Researcher: The target is the preprotein translocase subunit SecA from Bacillaceae.

Target sequence: MLTKVKMLFSDSGREIKRLSKLVEKVNSLELKYEKMSDEELRYMTTLFKEELKKGKTIDDIKIEAFAAVREASKRVLGLRHYDVQLIGGFVLHEGSIAEMQTGEGKTLVATLPSYLHALEGKGVHIITANEYFVLSKIFR

Starting minibinder: MKVVEMTKSEFKELLDELAEEADSVEYEELDNDNTEIVTFSFKEGDLEVHIMVIKLPNGEYVVIYKGDEYGIFKVRIVEER

Here is the predicted structure of the unmutated complex.
């Protein structure tokens, strides 16, 4: 079965190589964020917003932002994003799908781009209790 | 990104086989069925394998694989013969 899915891969996997490098960078920050107190973790939102005011884009901070969300999810829900969930988060971010959230489903993956887009003050809807609790940990 | 064309029935068969073999299946839904995410998890000894299927609003799907390596492809649904 898994072999059948693996046979669908392409040798021209430039897209997955790009995305996997982003995941590697997020994973490299895990110890940094684990050591933060709750107060330090919450303060990262202030720092990210300051960087945006200085001219950076949410694309420039997405790796650190995803690291922060994963740590908040671990603390609030006891759930650590898998590597595929980080990839999924980047895919949703690049498609701007996080701004289309209006349902009542539960989603761990969407917390990643939702936080990132919310830093700009855009109208990001909170669609689940889990998403709300994770985001509330990082926002005031 | 590699695009793989399948009929709806071929794709359903693939998802059914993944669900049958997976050790666990996690379902997430965004935006009233416009975006859905299913994650299939497999344990093969010490190796954890995850396959994530994202239904996009345009009706295409993205399939992401992580095991001993990464993989990604898009599925485009085509008409039955």
């Amino acid at each position: 079965m898994l072999t059948k899915v693996k046979m669908l891969f392409s040798d021209s996997g430039r897209e997955i190589k790009r995305l996997s490098k982003l995941v590697e960078k997020v994973n490299s920050l895990e110890l940094k964020y684990e050591k933060m107190s709750d107060e330090e973790l919450r303060y990262m939102t202030t720092l990210f917003k300051e960087e945006l005011k200085k001219g950076k884009t949410i694309d420039d901070i997405k790796i650190e932002a995803f690291a922060a969300v994963r740590e908040a999810s671990k603390r609030v829900l006891g759930l650590r994003h898998y590597d595929v969930q980080l990839i999924g988060g980047f895919v949703l971010h690049e498609g701007s799908i996080a701004e289309m959230q209006t349902g009542e489903g539960k989603t761990l993956v969407a917390t990643l781009p939702s936080y990132l887009h919310a830093l700009e003050g855009k109208g990001v809807h909170i669609i689940t209790a889990n998403e709300y609790f994770v985001l509330s940990k990082i926002f005031r | 990104m590699k695009v793989v064309e399948m009929t709806k029935s071929e794709f359903k068969e693939l998802l059914d086989e993944l669900a049958e073999e997976a050790d666990s299946v996690e379902y997430e839904e965004l935006d009233n069925d416009n975006t859905e995410i299913v994650t299939f998890s497999f344990k093969e000894g010490d190796l954890e394998v995850h396959i994530m299927v994202i239904k996009l609003p345009n009706g295409e799907y993205v399939v992401i694989y992580k095991g001993d390596e990464y993989g990604i492809f898009k599925v485009r649904i085509v008409e039955e013969r």

Modeller: Every structure and every verdict on binding here is predicted, not measured.

Researcher: The first variant is D68L. The binder's Asp68, in a loop, forms a salt bridge with the target's Lys6.

Modeller: It is predicted to be tolerated, and the parent sequence stays. Leu68 finds no stable partner, but the binder's Glu44 now pairs with Lys6, which may compensate.

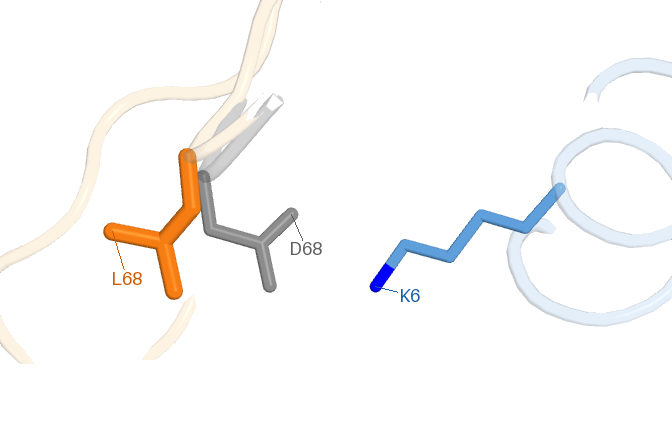
D68L beside the target's Lys6, with the old side chain gray, the new one orange and target residues blue. These views use one predicted model apiece and draw its polar contacts as dashes; some don't hold up in repeat predictions, and the text doesn't count them.

Researcher: What about V4E, in the first strand? Val4 rests against the target's Leu8.

Modeller: The calculation is indifferent, so Val4 stays. Glutamate still reaches Leu8, perhaps through the nonpolar stem of its side chain.

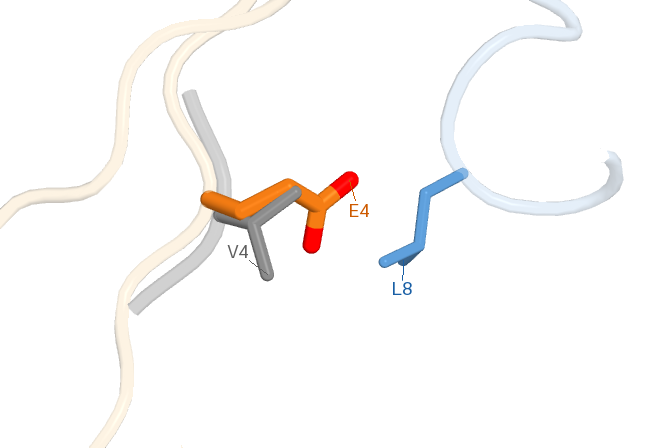
V4E with the target's Leu8.

Researcher: In the binder's helix, Glu21 lies against the target's Met1. What does E21L do?

Modeller: The prediction hardly moves, and the edit is dropped. Leucine keeps that contact, but the binder's Glu17 and Leu18 lose theirs with Met1, possibly offsetting gains elsewhere.

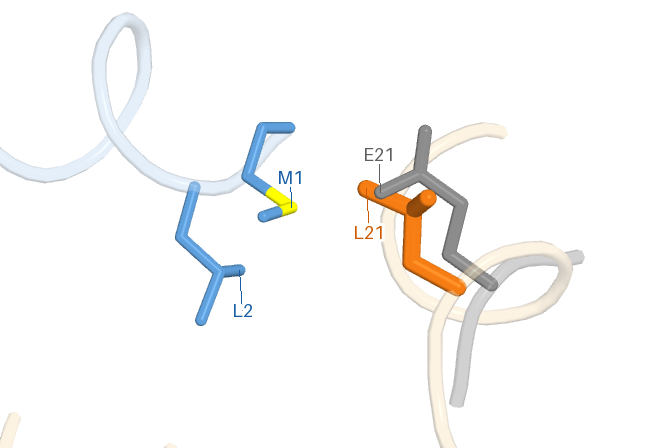
E21L with the target's Met1 and Leu2.

Researcher: And F73M? Phe73, in the sixth strand, meets the target's Leu8 and Phe9.

Modeller: It comes out neutral, leaving the parent sequence unchanged. Methionine touches both, suggesting that a flexible hydrophobic chain can stand in for the ring.

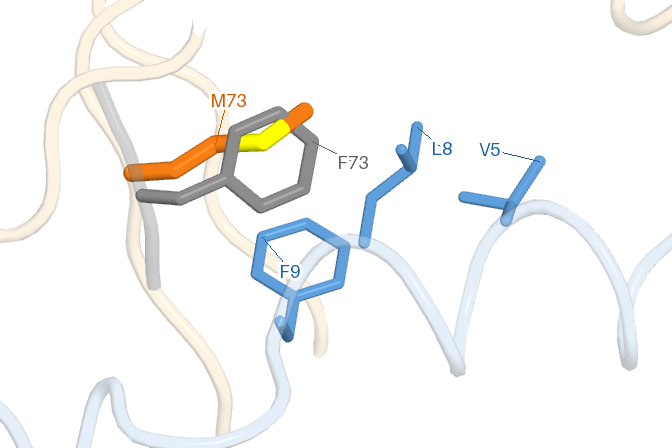
F73M with the target's Val5, Leu8 and Phe9.

Researcher: Now H50Y, I54T and F73Y together. In the fourth strand, His50 contacts the target's Tyr82 and Val84, while Ile54 grazes its Gly88, Val91 and Leu92. Phe73 sits as before.

Modeller: This variant is disfavored by the calculation and set aside. It cannot be placed reliably on the target. Each edit brings a hydroxyl near nonpolar surface, which might be costly, but none can be blamed individually.

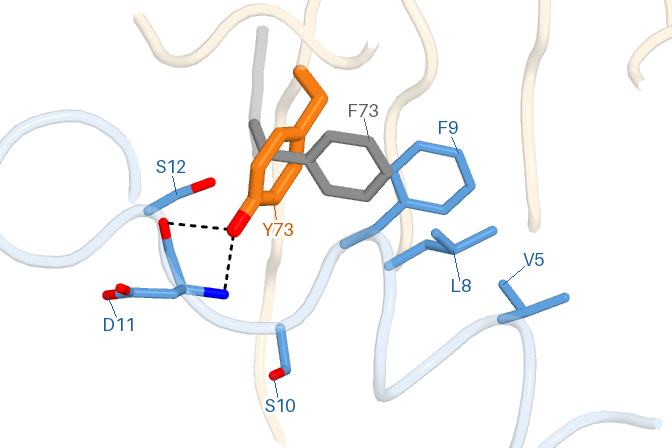
F73Y, one of this variant's edits, with target residues including Val5, Leu8 and Phe9.

Researcher: E29W is in the second strand, where Glu29 only brushes the target's Gly105, Lys106 and Ile127.

Modeller: The calculation strongly favors it, and it becomes the parent sequence. Trp29 lies against the target's Glu104 and Gly105 and makes a backbone hydrogen bond with Lys106. The binder's Asp31 also bonds to the backbone of Glu104, though this brings like charges close. The broad ring probably covers this glycine-rich loop better than glutamate, helping the strand settle along it.

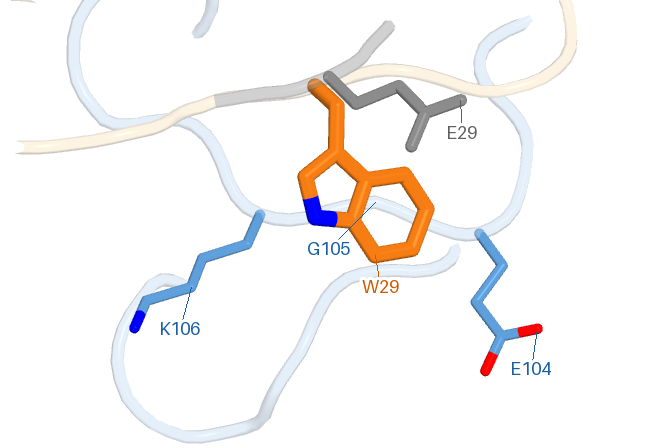
E29W with the target's Glu104, Gly105 and Lys106.

Researcher: In the same strand, Tyr27 has just a glancing contact with the target's Lys106. How does Y27N fare?

Modeller: It is predicted to be damaging, so Tyr27 remains. Asparagine makes no lasting contact, and the binder's Trp29 and Asp31 lose interactions with the target's Glu104. Tyrosine may support the strand that presents them.

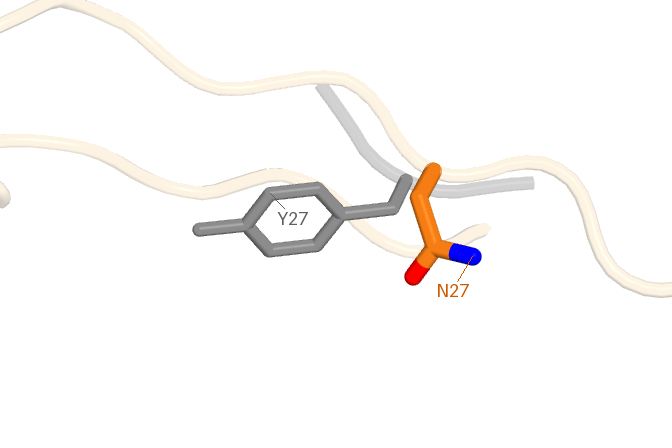
Y27N, with no target residue near enough to be drawn.

Researcher: Suppose V4A, L18S and Y27D are combined. Val4 touches the target's Leu8, the helix residue Leu18 its Met1, and Tyr27 skims its Lys106.

Modeller: The combination is disfavored and discarded. Ala4 scarcely reaches Leu8, Ser18 still meets Met1, and Asp27 has no steady partner. All three shed hydrophobic bulk, a plausible cost that cannot be divided among them.

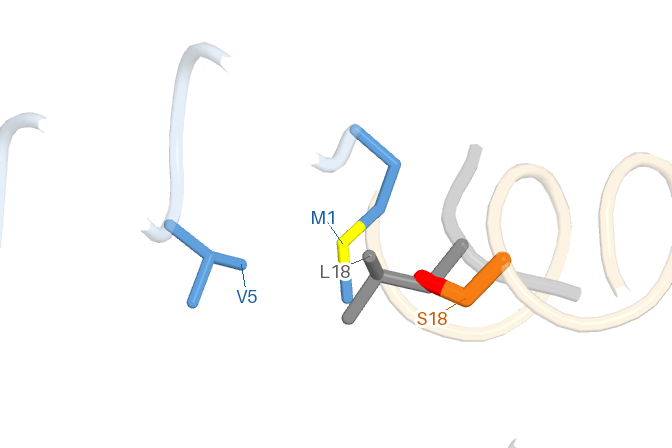
L18S, one of this variant's edits, with the target's Met1 and Val5.

Researcher: Y65F removes a hydroxyl in the fifth strand. Tyr65 leans on the target's Lys6 and Phe9.

Modeller: The calculation disfavors it, and tyrosine stays. Phenylalanine keeps both contacts, while the binder's distant Asp33 loses the target's Met100. The local contacts do not explain the result.

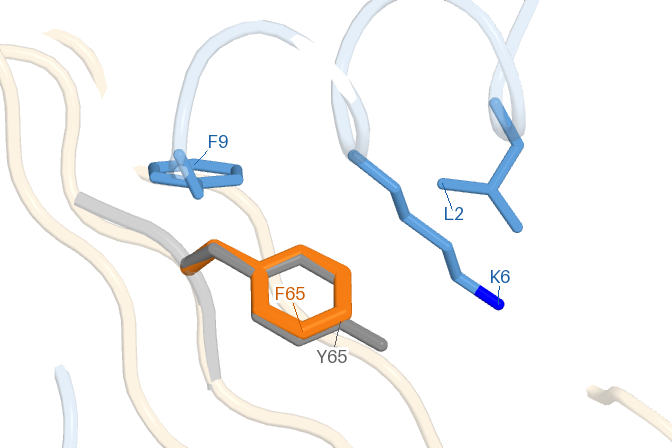
Y65F with the target's Leu2, Lys6 and Phe9.

Researcher: What of D33V, at that loop residue touching the target's Met100?

Modeller: Predicted binding suffers, so it is not kept. Valine contacts the target's Met100 and Gln101, but the binder's Trp29 loses the target's Glu104. Aspartate may suit the loop's shape better than a branched side chain.

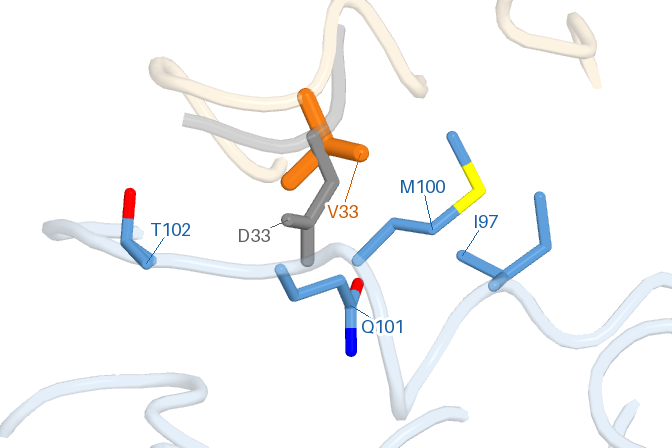
D33V with the target's Ile97, Met100, Gln101 and Thr102.

Researcher: Consider H50R, M52L and V63F. His50 meets the target's Tyr82 and Val84, nearby Met52 its Val84 and Gln85, and Val63, in the fifth strand, just reaches its Phe9.

Modeller: Together they are predicted to be advantageous, and all three enter the parent sequence. Arg50 keeps histidine's partners, Leu52 adds the target's Val109, and Phe63 sits against Phe9. Fuller hydrophobic packing is a likely reason, though this variant isolates no edit.

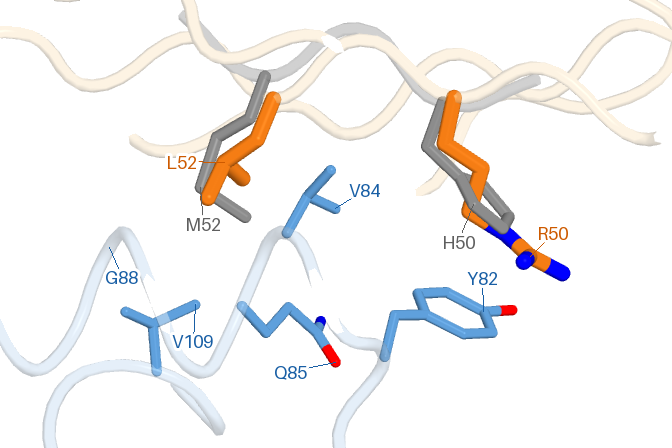
M52L and H50R with target residues including Tyr82, Val84, Gln85 and Val109.

Researcher: K66E reverses a charge in the fifth strand, where Lys66 lightly touches the target's Asp83 and Val84.

Modeller: That is disfavored by the calculation, and Lys66 stays. Glutamate contacts Val84 and hydrogen-bonds to its backbone, but sits close to Asp83. Repulsion between the acids probably outweighs the new bond.

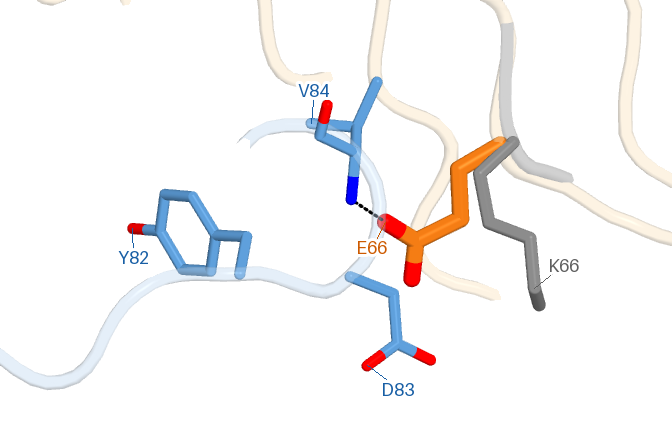
K66E with the target's Tyr82, Asp83 and Val84.

Researcher: And Y70K? Tyr70, in the sixth strand, contacts the target's Ile16, Ser20, Asp83 and Ile87, and hydrogen-bonds to Asp83.

Modeller: The edit is predicted to be damaging and is left out. Lysine retains only Ile16. The binder's Lys66 gains a salt bridge with Asp83, but that apparently cannot replace a ring bridging two target helices.

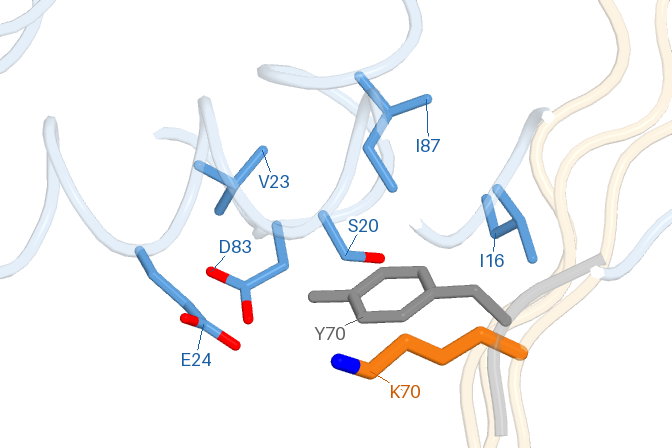
Y70K with target residues including Ile16, Ser20, Asp83 and Ile87.

Researcher: R50H restores histidine where Arg50 meets the target's Tyr82 and Val84.

Modeller: It is predicted to be tolerated, and the parent sequence keeps Arg50. Histidine holds both contacts. This suggests the earlier gain owed more to Leu52, Phe63 or both than to arginine.

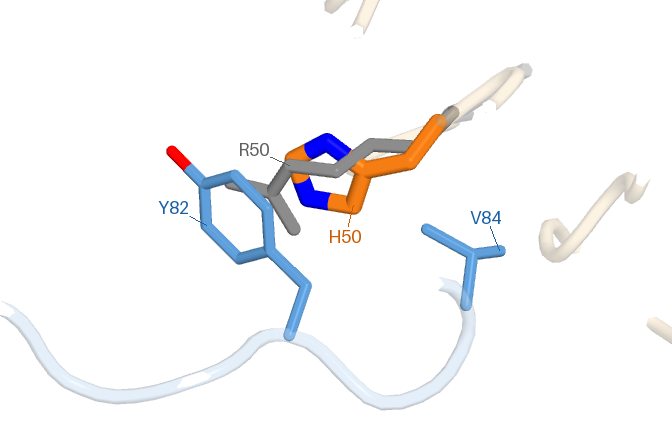
R50H with the target's Tyr82 and Val84.

Researcher: What about R50P, replacing the same arginine beside the target's Tyr82 and Val84?

Modeller: The calculation disfavors it heavily, so it is dropped. Proline touches both residues, yet the binder's Glu26 loses its hydrogen bond and packing with Tyr82. Lacking a backbone amide hydrogen, proline probably disturbs the sheet in a way arginine and histidine do not.

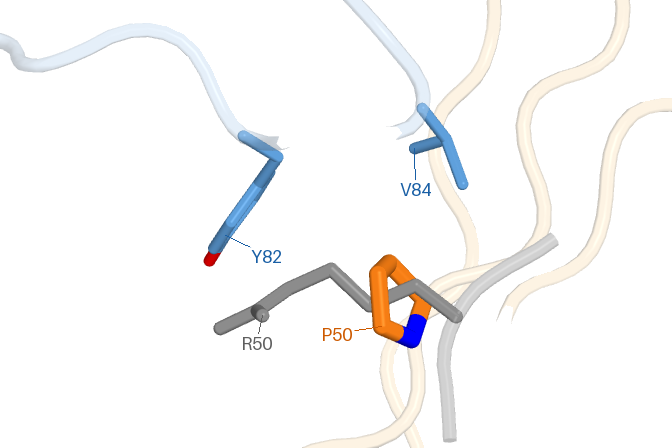
R50P with the target's Tyr82 and Val84.

Researcher: D31P is in the second strand, where Asp31 now rests on the target's Thr102.

Modeller: It is predicted to be damaging, and Asp31 stays. Proline contacts the target's Lys106 instead. Hydrogen bonds from the binder's Glu28 to the target's Thr107 and from Trp29 to Lys106 disappear, suggesting that the strand fits the loop less well.

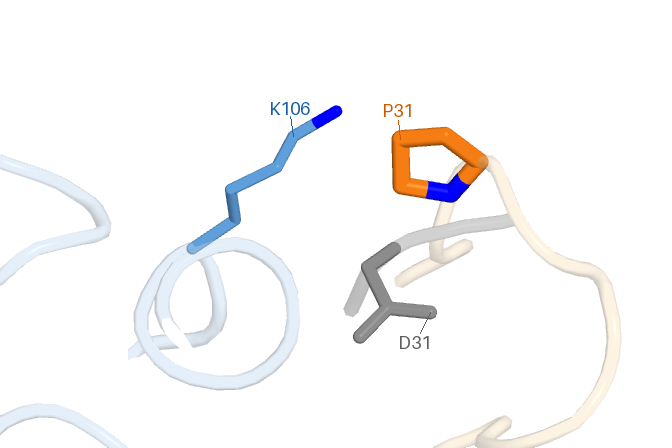
D31P with the target's Lys106, the old binder laid onto the new pose.

Researcher: Now D31P comes with L30V and R50H. Leu30 contacts the target's Met100, Thr102, Thr107 and Thr128, Asp31 its Thr102, and Arg50 its Tyr82 and Val84.

Modeller: The calculation rates this level with the parent sequence, which stays. Val30 makes only faint contacts, Pro31 lies along the target's Gly103, Glu104 and Gly105, and His50 keeps arginine's partners. The smaller valine may let proline settle differently, although His50 could contribute too.

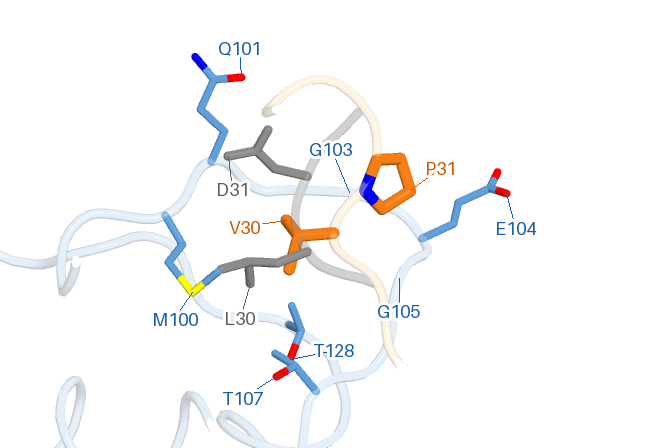
L30V and D31P with target residues including Gly103, Glu104, Gly105 and Thr107.

Researcher: How about L52Y? Leu52, in the fourth strand, fits against the target's Val84, Gln85 and Val109.

Modeller: This variant is disfavored and not carried forward. The binder shifts, tyrosine keeps only Val84, and the binder's Glu28 trades its hydrogen bond with the target's Gln85 for one with Tyr82. The ring seems too bulky for a space that accepts leucine or methionine.

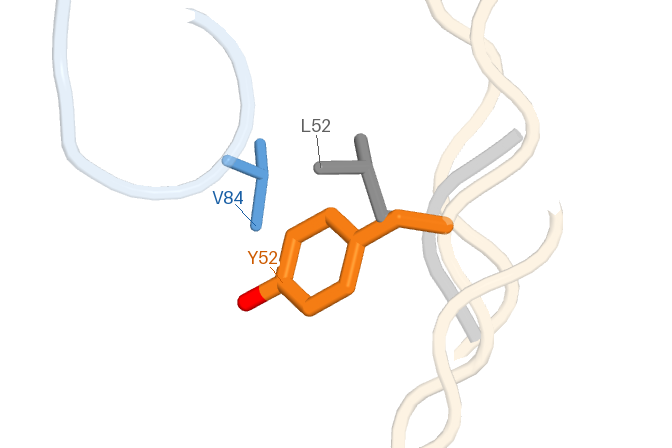
L52Y with the target's Val84, the old binder laid onto the new pose.

Researcher: D31K puts a positive charge where Asp31 touches the target's Thr102.

Modeller: It is favored by the calculation and joins the parent sequence. Lysine only skims the target's Gln101 and Thr102, but the binder's Trp29 gains Thr102, and Glu28 takes over its backbone bond with the target's Lys106. Removing an acid near the target's Glu104 may help when it comes without proline's backbone constraint, though lysine forms no salt bridge.

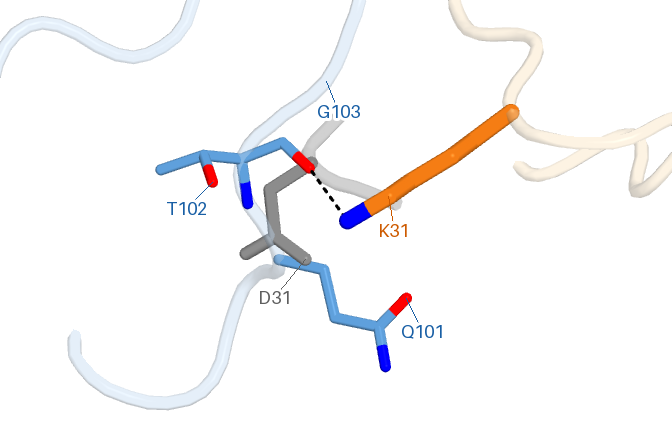
D31K with the target's Gln101, Thr102 and Gly103, the old binder laid onto the new pose.

Researcher: Which design is best overall?

Modeller: The one carrying E29W, D31K, H50R, M52L and V63F. Its modelled interface is confident, and it is strongly favored over the start.

Final sequence: MKVVEMTKSEFKELLDELAEEADSVEYEWLKNDNTEIVTFSFKEGDLEVRILVIKLPNGEYVFIYKGDEYGIFKVRIVEER

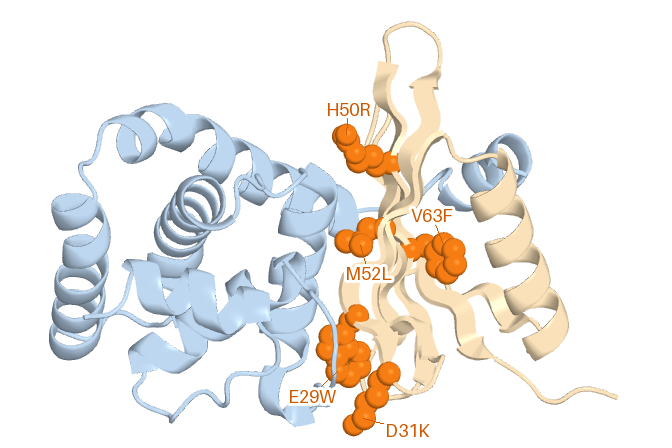
The whole final complex, with the target pale blue, the binder pale orange and side chains that differ from the start as orange spheres.

Researcher: What does this target want from a binder?

Modeller: The predictions favor covering three regions. At the target's loop around Thr102 to Thr107, they favor a broad ring at binder position 29, the largest single gain, and lysine over aspartate at 31. The binder's Glu28 supplies hydrogen bonds there, with Tyr27 and Asp33 apparently in supporting roles.

Around the target's Tyr82 to Ile87, they favor a medium-sized hydrophobic residue at 52, arginine or histidine at 50, and tyrosine at 70, which also reaches the target's Ile16.

The target's first helix, especially Leu8 and Phe9, takes hydrophobic side chains: phenylalanine or methionine at 73, tyrosine at 65, and possibly phenylalanine at 63. Binder positions 4, 21 and 68 each accept a change of chemistry.

The predictions disfavor proline at 50 or on its own at 31, tyrosine at 52, an acid at 66 facing the target's Asp83, and giving up the tyrosines at 27, 65 or 70.